# Recognition of an arginine-rich sheet by a nanobody

The face of a β-sheet covered with charged side chains poses a difficult chemical problem. Arginine and glutamate are well hydrated, and a partner that covers them must compensate for the water it displaces. The site studied here combined such a face with adjoining loops containing glycine, proline and isoleucine.

The target was a protein from Gammaproteobacteria, annotated as 3-phosphoglycerate kinase, and the binder was a 119-residue nanobody. All structures and changes in binding were computed, and none was checked by experiment.

Target sequence: MKKIITLLALLSPLAVQAFPFDVEKELNGTEINIQTLDLGDNTASVTLTNYGEVDTICRVRFRNGPEVPRVRQATLAAGETANLVVTFSSMVIRMRVNVDCKQNI

Starting nanobody: QWQLVESGGGLVQAGGSLRLSCTASGFTFSNFEMGWYRQTAGNEREWVAFIYTDGIAIYADSVKGRFTISRDNAKNTVYLQMNSLKPEDTAVYYCAADPVRSFSEDLYWGQGTPVTVSS

Predicted starting complex, target first:
Amino acid sequence: MKKIITLLALLSPLAVQAFPFDVEKELNGTEINIQTLDLGDNTASVTLTNYGEVDTICRVRFRNGPEVPRVRQATLAAGETANLVVTFSSMVIRMRVNVDCKQNI
Amino acid sequence: QWQLVESGGGLVQAGGSLRLSCTASGFTFSNFEMGWYRQTAGNEREWVAFIYTDGIAIYADSVKGRFTISRDNAKNTVYLQMNSLKPEDTAVYYCAADPVRSFSEDLYWGQGTPVTVSS
């Protein structure tokens, strides 16, 4: 019976610190779930899911300090998911995200 | 109405120092990220230094180790300490305020303060 767990625990890779997200949202009555993920290499992901029953259009603005903001748009039918990905050229200390959604009528 | 008022620009010899100040009014200063930008004739405005609401500062490579950005939230003021100045630092320097919690916002800009570094 061998227990080698203690040596492997000491070899665990150092976790890379994910940059924090600050999300501001204005959903205007739409039912949108927003998830954020640090993908590494100054790359941010925002995943939008339309839980509602109405077609929705969303604009998402990504900000990394002084860099030019990146803007993405998604049209989401009921139950649809969109994954929006942006990469910045400078180190990301804090990712600021604005999400603005409204009915697509 | 918001306002950004810059001061401290002028003429200085290479190797010298200047301290720029920018005083803000008409918005909640502690909620804004602040930056210094500069522009030479015929070129786009370039970022120089940026400071987050919590005081973390970042710098363009061309000024690292020579320039220091700081903020005093009690005085609604952001500073740029410029040391070891070079003729290449000659530009109009602009203070900017970033309303990071609003989707629809451009940066708030000051009117600029000229800096001339003579050789």

Numbering runs sequentially along each chain, without an antibody scheme, and residues belong to the binder unless marked as the target's. Each mutant was made from the best design so far, called the reference, and its mutations were carried forward only if it became the new reference.

## The CDR2 patch and the CDR3 loop

The first mutant combined F50Q and Y52A in CDR2, the second of the nanobody's binding loops. Phe50 had rested on target Gly65 and Pro66, and Tyr52 on target Ile93 and Arg94. Upon these mutations, the complex was predicted to form less readily. No reliable structure emerged, but the loss of both rings probably removed useful cover from the target's loops.

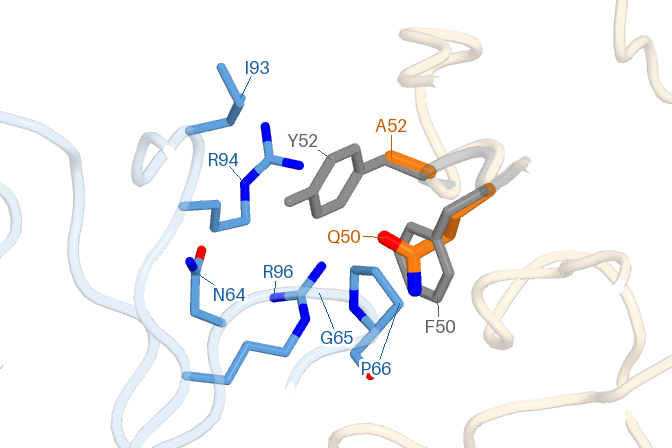
F50Q and Y52A laid onto the reference pose near target Pro66, Ile93 and Arg94, with old side chains in gray, new ones in orange and target residues in blue. Each close-up shows one of several predicted models, with close polar atoms joined by dashes; the text counts only contacts that most of the models share.

I58W and E105Q altered Ile58, which lay against target Pro66, and Glu105 in CDR3, which made a backbone hydrogen bond to target Arg63. The model estimated that the pair diminished binding. The mutant could not be placed with confidence, so crowding by the larger tryptophan remained a conjecture.

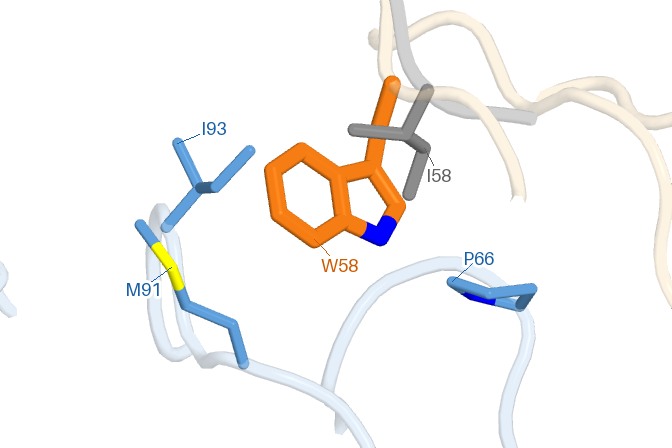
I58W beside target Pro66, Met91 and Ile93.

I56F and V100Q replaced residues in contact with target Ile93 and Arg96, respectively. Against the target, this mutant was predicted to perform on par with the reference, and it was not kept. Both new side chains retained the old partners, although the binder shifted and Asp54 lost its salt bridge to target Arg94. These positions appeared to have room for larger groups.

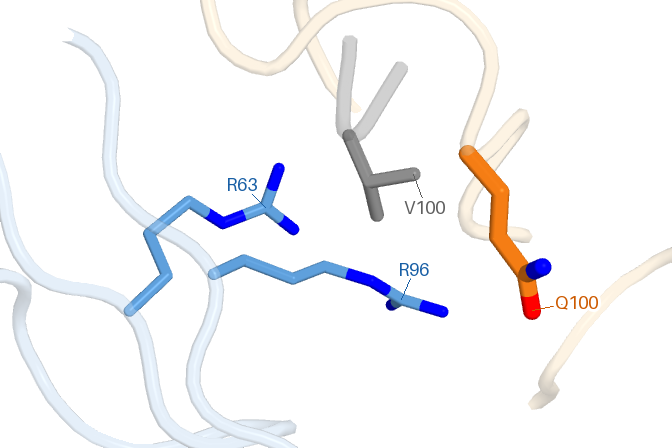
V100Q beside target Arg63 and Arg96.

R101Y and F103S both fell in CDR3. Arg101 had lain against target Glu24 in a salt bridge, while Phe103 had touched target Asn98 and made a backbone hydrogen bond to target Arg61. With both mutations in place, the modelled binder appeared to underperform the reference. Its position was uncertain, and the cost could have come from the missing charge, the missing ring or both.

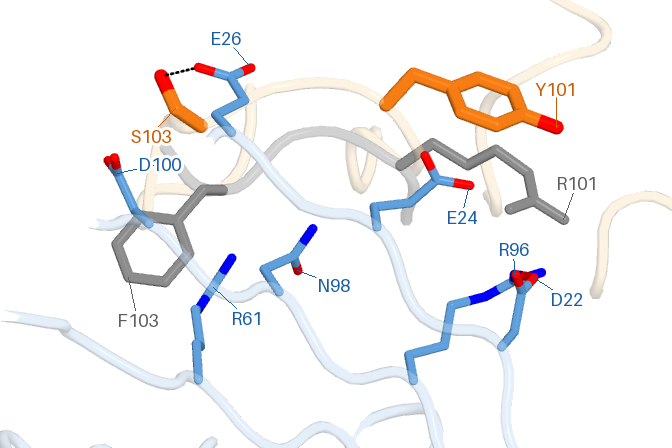
R101Y and F103S with target Glu24, Arg61 and Asn98.

## Around target Arg63 and Arg96

D98L replaced a CDR3 aspartate that formed a salt bridge with target Arg63. Predicted binding under D98L was improved, and the mutant became the reference. Leu98 only grazed target Arg63 and Gly65, but Phe103 gained contact with target Arg63 and Arg96, and Glu33 in CDR1 now paired with both arginines. The aspartate may have cost more to dehydrate than it returned, given that another carboxylate could serve the same arginine.

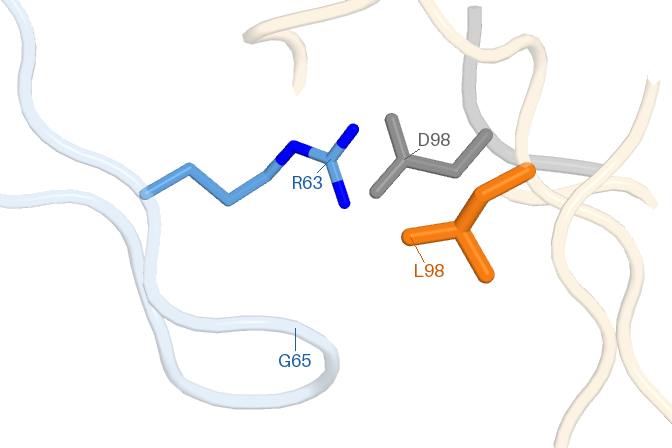
D98L beside target Arg63 and Gly65.

E33W and Y52K changed that bridging glutamate and the tyrosine lying on target Ile93 and Arg94. Swapped into the reference, they were predicted to impair binding severely. No dependable pose was obtained. Removing an acid and adding a lysine opposite a cluster of arginines plausibly spoiled the match of charges.

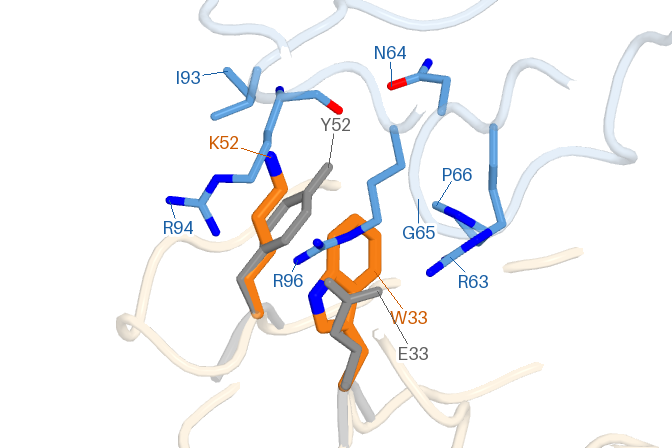
E33W and Y52K laid onto the reference pose near target Arg63, Arg94 and Arg96.

E33W was also paired with F50W, at the phenylalanine covering target Gly65 and Pro66. Upon this double mutation, the complex was computed to form far less readily, again without a trustworthy structure. The shared loss of Glu33 suggested a common cause, although neither mutant isolated it.

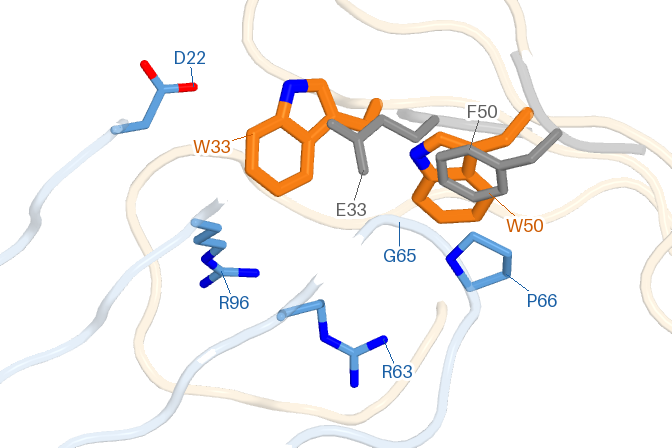
E33W and F50W with target Arg63, Pro66 and Arg96.

The next mutant carried E33D, E105Y and L107Y. In the reference, Glu33 bridged target Arg63 and Arg96, Glu105 only brushed target Val68 and Pro69, and Leu107 had no consistent partner. The model estimated that the combination boosted binding, and all three mutations were carried forward.

In a shifted pose, Asp33 kept the salt bridges and lay against target Arg96. Tyr105 hydrogen-bonded to target Arg59 and leaned on target Arg61, while Tyr107 met target Pro69 and hydrogen-bonded to the backbone of target Pro66 and Glu67. Tyr52, Thr53 and the Pro99 backbone also gained hydrogen bonds, though Phe103 left target Arg63 and Arg96. The wider interface probably helped, but no single mutation could be credited.

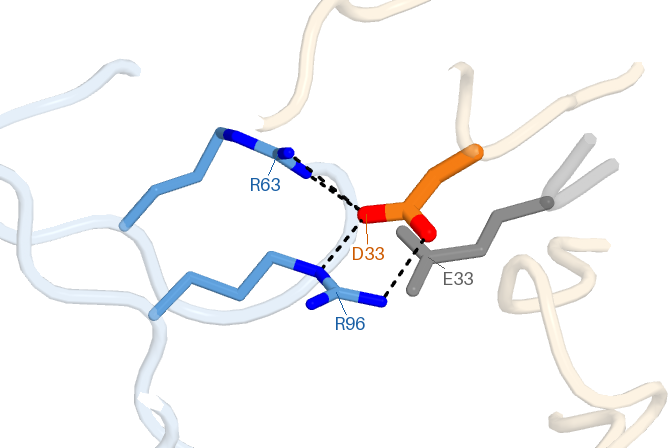
E33D beside target Arg63 and Arg96.

D33E and F50V lengthened the acid facing target Arg63 and Arg96 and removed the ring over target Gly65 and Pro66. This mutant was predicted to perform worse than the reference. The binder moved, leaving Glu33 paired only with target Arg96 and Val50 touching only target Pro66. Tyr52 and the framework residue Tyr37 lost hydrogen bonds to the target backbone. Either mutation could have unsettled the fit against the loops.

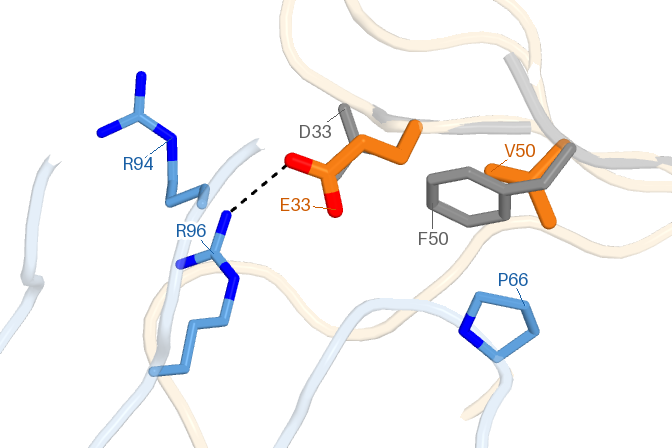
D33E and F50V near target Pro66, Arg94 and Arg96, with the old binder laid onto the new pose.

## The CDR3 serines and the contacts at target Arg94 and Arg96

S104W enlarged a serine that scarcely reached target Arg61. With it in place, the modelled binder appeared to match the reference, which was retained. Trp104 lay against target Arg59 and Asp100 and hydrogen-bonded to the latter. The added contacts brought no evident gain, perhaps because covering charged groups carried an offsetting cost.

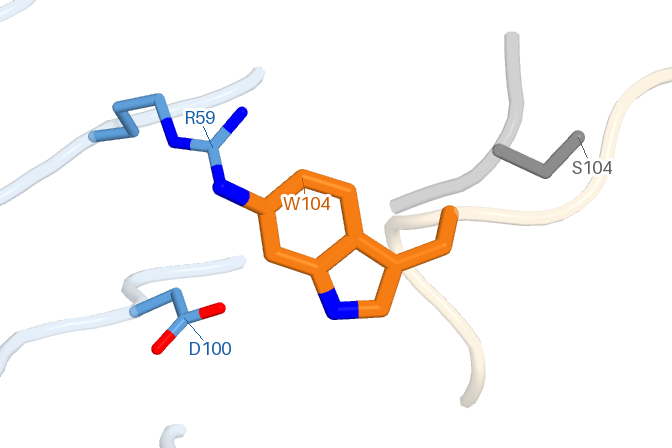
S104W beside target Arg59 and Asp100.

S104Q changed the same serine, together with Y52Q at a tyrosine that lay along target Arg94 and hydrogen-bonded to its backbone. Predicted binding under these mutations was greatly impaired. Gln104 found no stable partner, and Gln52 merely skimmed target Ile93, Arg94 and Arg96. Nearby, Asp33, Thr53 and Ile58 also lost contacts. Since position 104 had tolerated a much larger change, loss of the ring at 52 was the likelier cause.

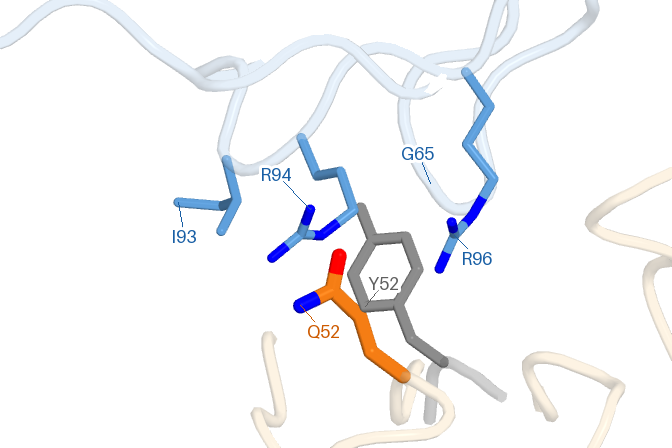
Y52Q with target Gly65, Ile93, Arg94 and Arg96.

D33W and S102D replaced the acid paired with target Arg63 and Arg96 and a serine that made a backbone hydrogen bond to target Arg61. Introduced into the reference, they sharply impaired computed binding, and the geometry of the complex was left unresolved. Every mutant with Trp33 had thus fared very poorly, whatever its companion mutation, which suggested that a bulky neutral group could not stand in for the acid.

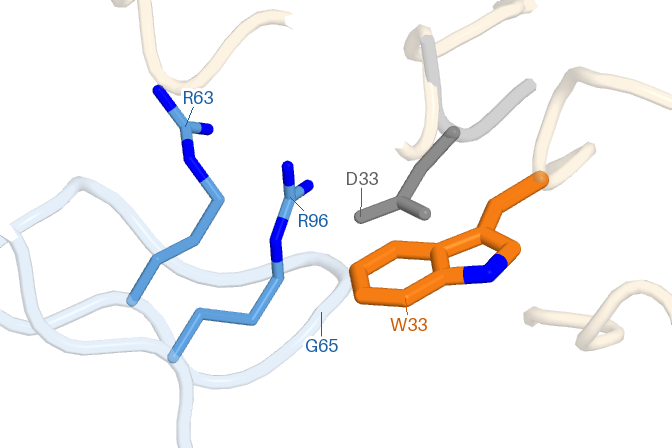
D33W with target Arg63, Gly65 and Arg96.

## Position 98 and the target's proline loop

L98W and R101K changed a leucine resting on target Arg63 and an arginine that by then only grazed target Glu24 and Asn98. Upon these mutations, the complex was predicted to form more readily, and the mutant became the reference. Trp98 spanned target Arg63, Pro66 and Pro69, whereas Lys101 stayed loosely near target Glu24, Glu26 and Asn98. Phe103 gained contact with target Arg59 and Val60, and Pro99 lost its backbone hydrogen bond. The indole seemed the likelier contributor, since its broad face suits both guanidinium groups and proline rings.

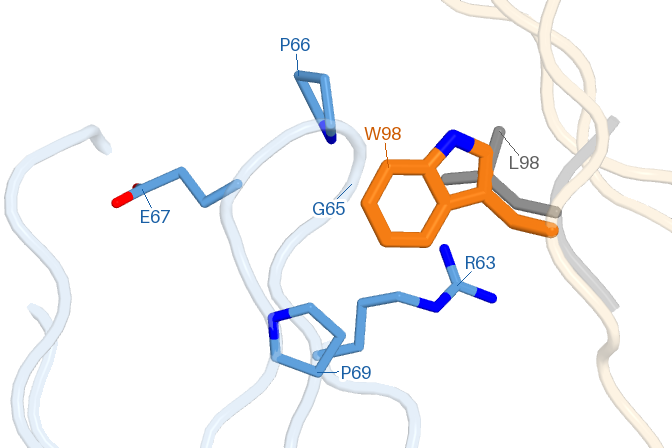
L98W with target Arg63, Pro66 and Pro69.

W98D exchanged that indole, with its arginine and proline contacts, for the original aspartate. The model estimated that this diminished binding. Asp98 regained its salt bridge to target Arg63, but Asp33 lost its own to the same residue, and Tyr37 parted from target Pro66. Like D98L, this single mutation suggested that nonpolar packing was worth more here than a second acid competing for one arginine.

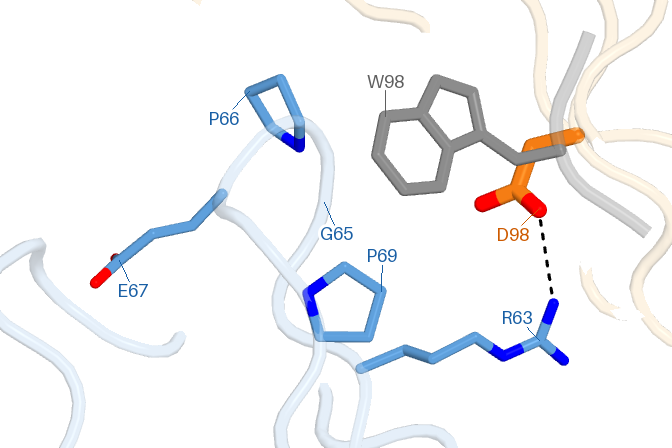
W98D with target Arg63, Pro66 and Pro69.

D33E, W98A and K101R together altered the acid at target Arg63 and Arg96, the indole over the proline loop and the lysine near target Glu24. Against the target, the mutant was predicted to perform worse than the reference. Glu33 kept the salt bridges, but Ala98 hardly reached target Arg63, and Arg101 remained loosely engaged. The pose shifted, and Thr53, Val100 and Ser102 lost hydrogen bonds. The space vacated by the indole offered a plausible explanation, though the other mutations may have contributed.

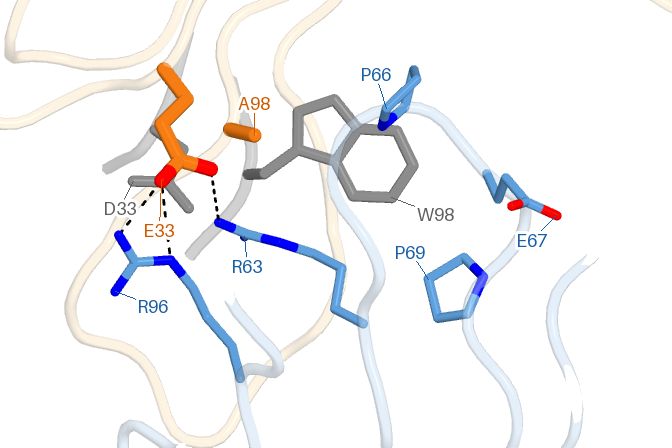
D33E and W98A with target Arg63, Pro66, Pro69 and Arg96.

## CDR3 along the sheet and the flanking aromatic residues

V100E, K101Q and F103Y fell where CDR3 ran along the target's strands. Val100 had touched target Arg96 and made a backbone hydrogen bond to target Asn98, and Lys101 had hovered near target Glu24. Phe103 had covered target Arg59, Val60, Arg61, Val71, Asn98 and Asp100. With these mutations in place, the modelled binder appeared to fall far short of the reference.

Glu100 kept the backbone bond but sat close to the like charge of target Glu24, and Gln101 made only glancing contact. Tyr103 retained only target Asp100, while Tyr37, Trp98 and Ser102 also lost contacts. Charge repulsion and a poorly accommodated hydroxyl could both have played a part.

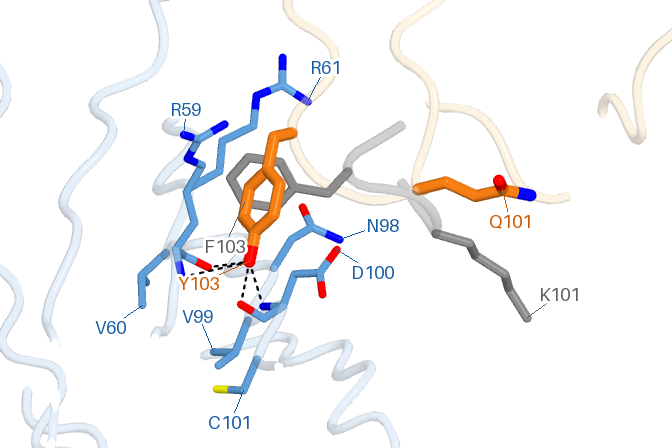
F103Y and K101Q with target Arg59, Arg61, Asn98 and Asp100.

V100T and K101N changed the valine on target Arg96 and the lysine near target Glu24, leaving Phe103 intact. Computed binding under this pair was strongly impaired. Thr100 still touched target Arg96 but lacked the backbone bond to target Asn98, Asn101 made little contact, and Tyr37 no longer lay against target Pro66. These modest changes did not fully explain so large an effect. The lysine's charge may have mattered even without close contact.

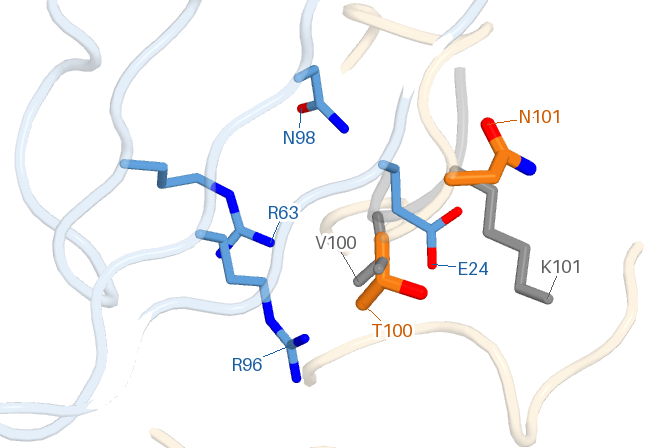
V100T and K101N with target Glu24, Arg96 and Asn98.

Y52F and Y105E replaced a tyrosine lying on target Gly65 and Arg94 and another that by then made a backbone hydrogen bond to target Arg61. Swapped into the reference, they were predicted to boost binding, and both were kept. Phe52 and Glu105 preserved those contacts, Pro99 recovered its backbone bond to target Arg63, and Asp33 sat less snugly against target Arg96. The contacts gave no clear reason for the gain. An acid near the target's arginines or one fewer hydroxyl to dehydrate might have helped.

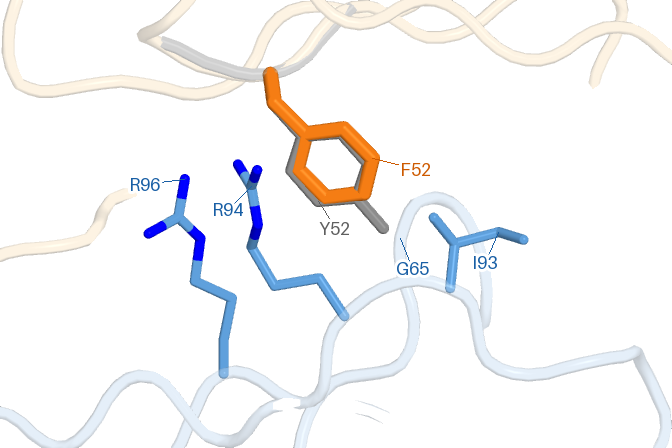
Y52F with target Gly65, Ile93 and Arg94.

K101S and F103Y altered the lysine, now in a salt bridge with target Glu24, and the ring seated among target Arg59, Val60, Arg61 and their neighbors. Upon these mutations, the complex was predicted to form far less readily. Ser101 only brushed target Glu24 and Asn98, Tyr103 left its seat for target Glu26, and Ser102 lost its hydrogen bond to that glutamate. Tyrosine had again failed to reproduce the packing of phenylalanine, but both Tyr103 mutants also lacked Lys101, so the effects could not be separated.

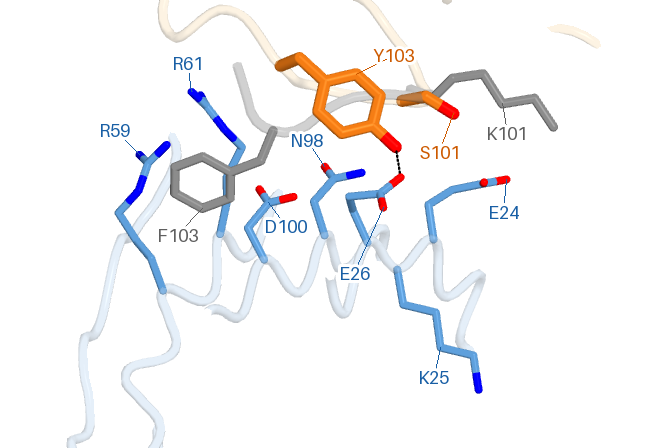
K101S and F103Y with target Glu24, Glu26, Arg59 and Arg61.

## The assembled interface

The best design was the mutant that introduced Y52F and Y105E, and its predicted binding was far better than that of the starting nanobody. It carried E33D, Y52F, D98W, R101K and L107Y, position 105 having returned to glutamate.

Final nanobody: QWQLVESGGGLVQAGGSLRLSCTASGFTFSNFDMGWYRQTAGNEREWVAFIFTDGIAIYADSVKGRFTISRDNAKNTVYLQMNSLKPEDTAVYYCAAWPVKSFSEDYYWGQGTPVTVSS

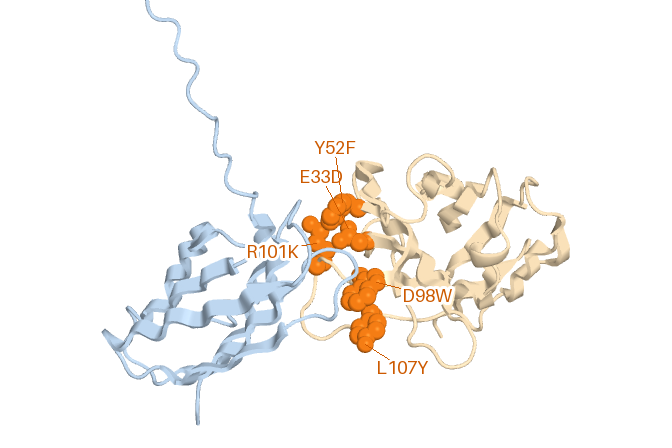
The whole final complex, with the target in pale blue, the binder in pale orange and the side chains that differ from the start as orange spheres.

In this confidently modelled interface, Asp33 paired with target Arg63 and Arg96, Asp54 with target Arg94, and Lys101 with target Glu24. The predictions favored an acid at 33, possibly the shorter aspartate, and a positive charge at 101, although neither position was ever mutated alone.

Around these charges, the predictions favored aromatic surfaces. Phe50, with Tyr37 and Trp47 of the framework, enclosed target Pro66, and a ring at 52 covered target Arg94. A large nonpolar residue at 98, tryptophan in the best design, covered target Arg63 and Pro69. Val100 and Phe103 lay on the sheet, where backbone hydrogen bonds to target Arg61, Arg63 and Asn98 held CDR3 in register.

Extra bulk at 104 brought no predicted benefit, and an acid at 98 was disfavored despite its salt bridge. On the less direct evidence of combined mutations, the predictions also argued against tryptophan at 33, loss of the rings at 50 and 52, an acid at 100, a neutral residue at 101, and serine or tyrosine at 103.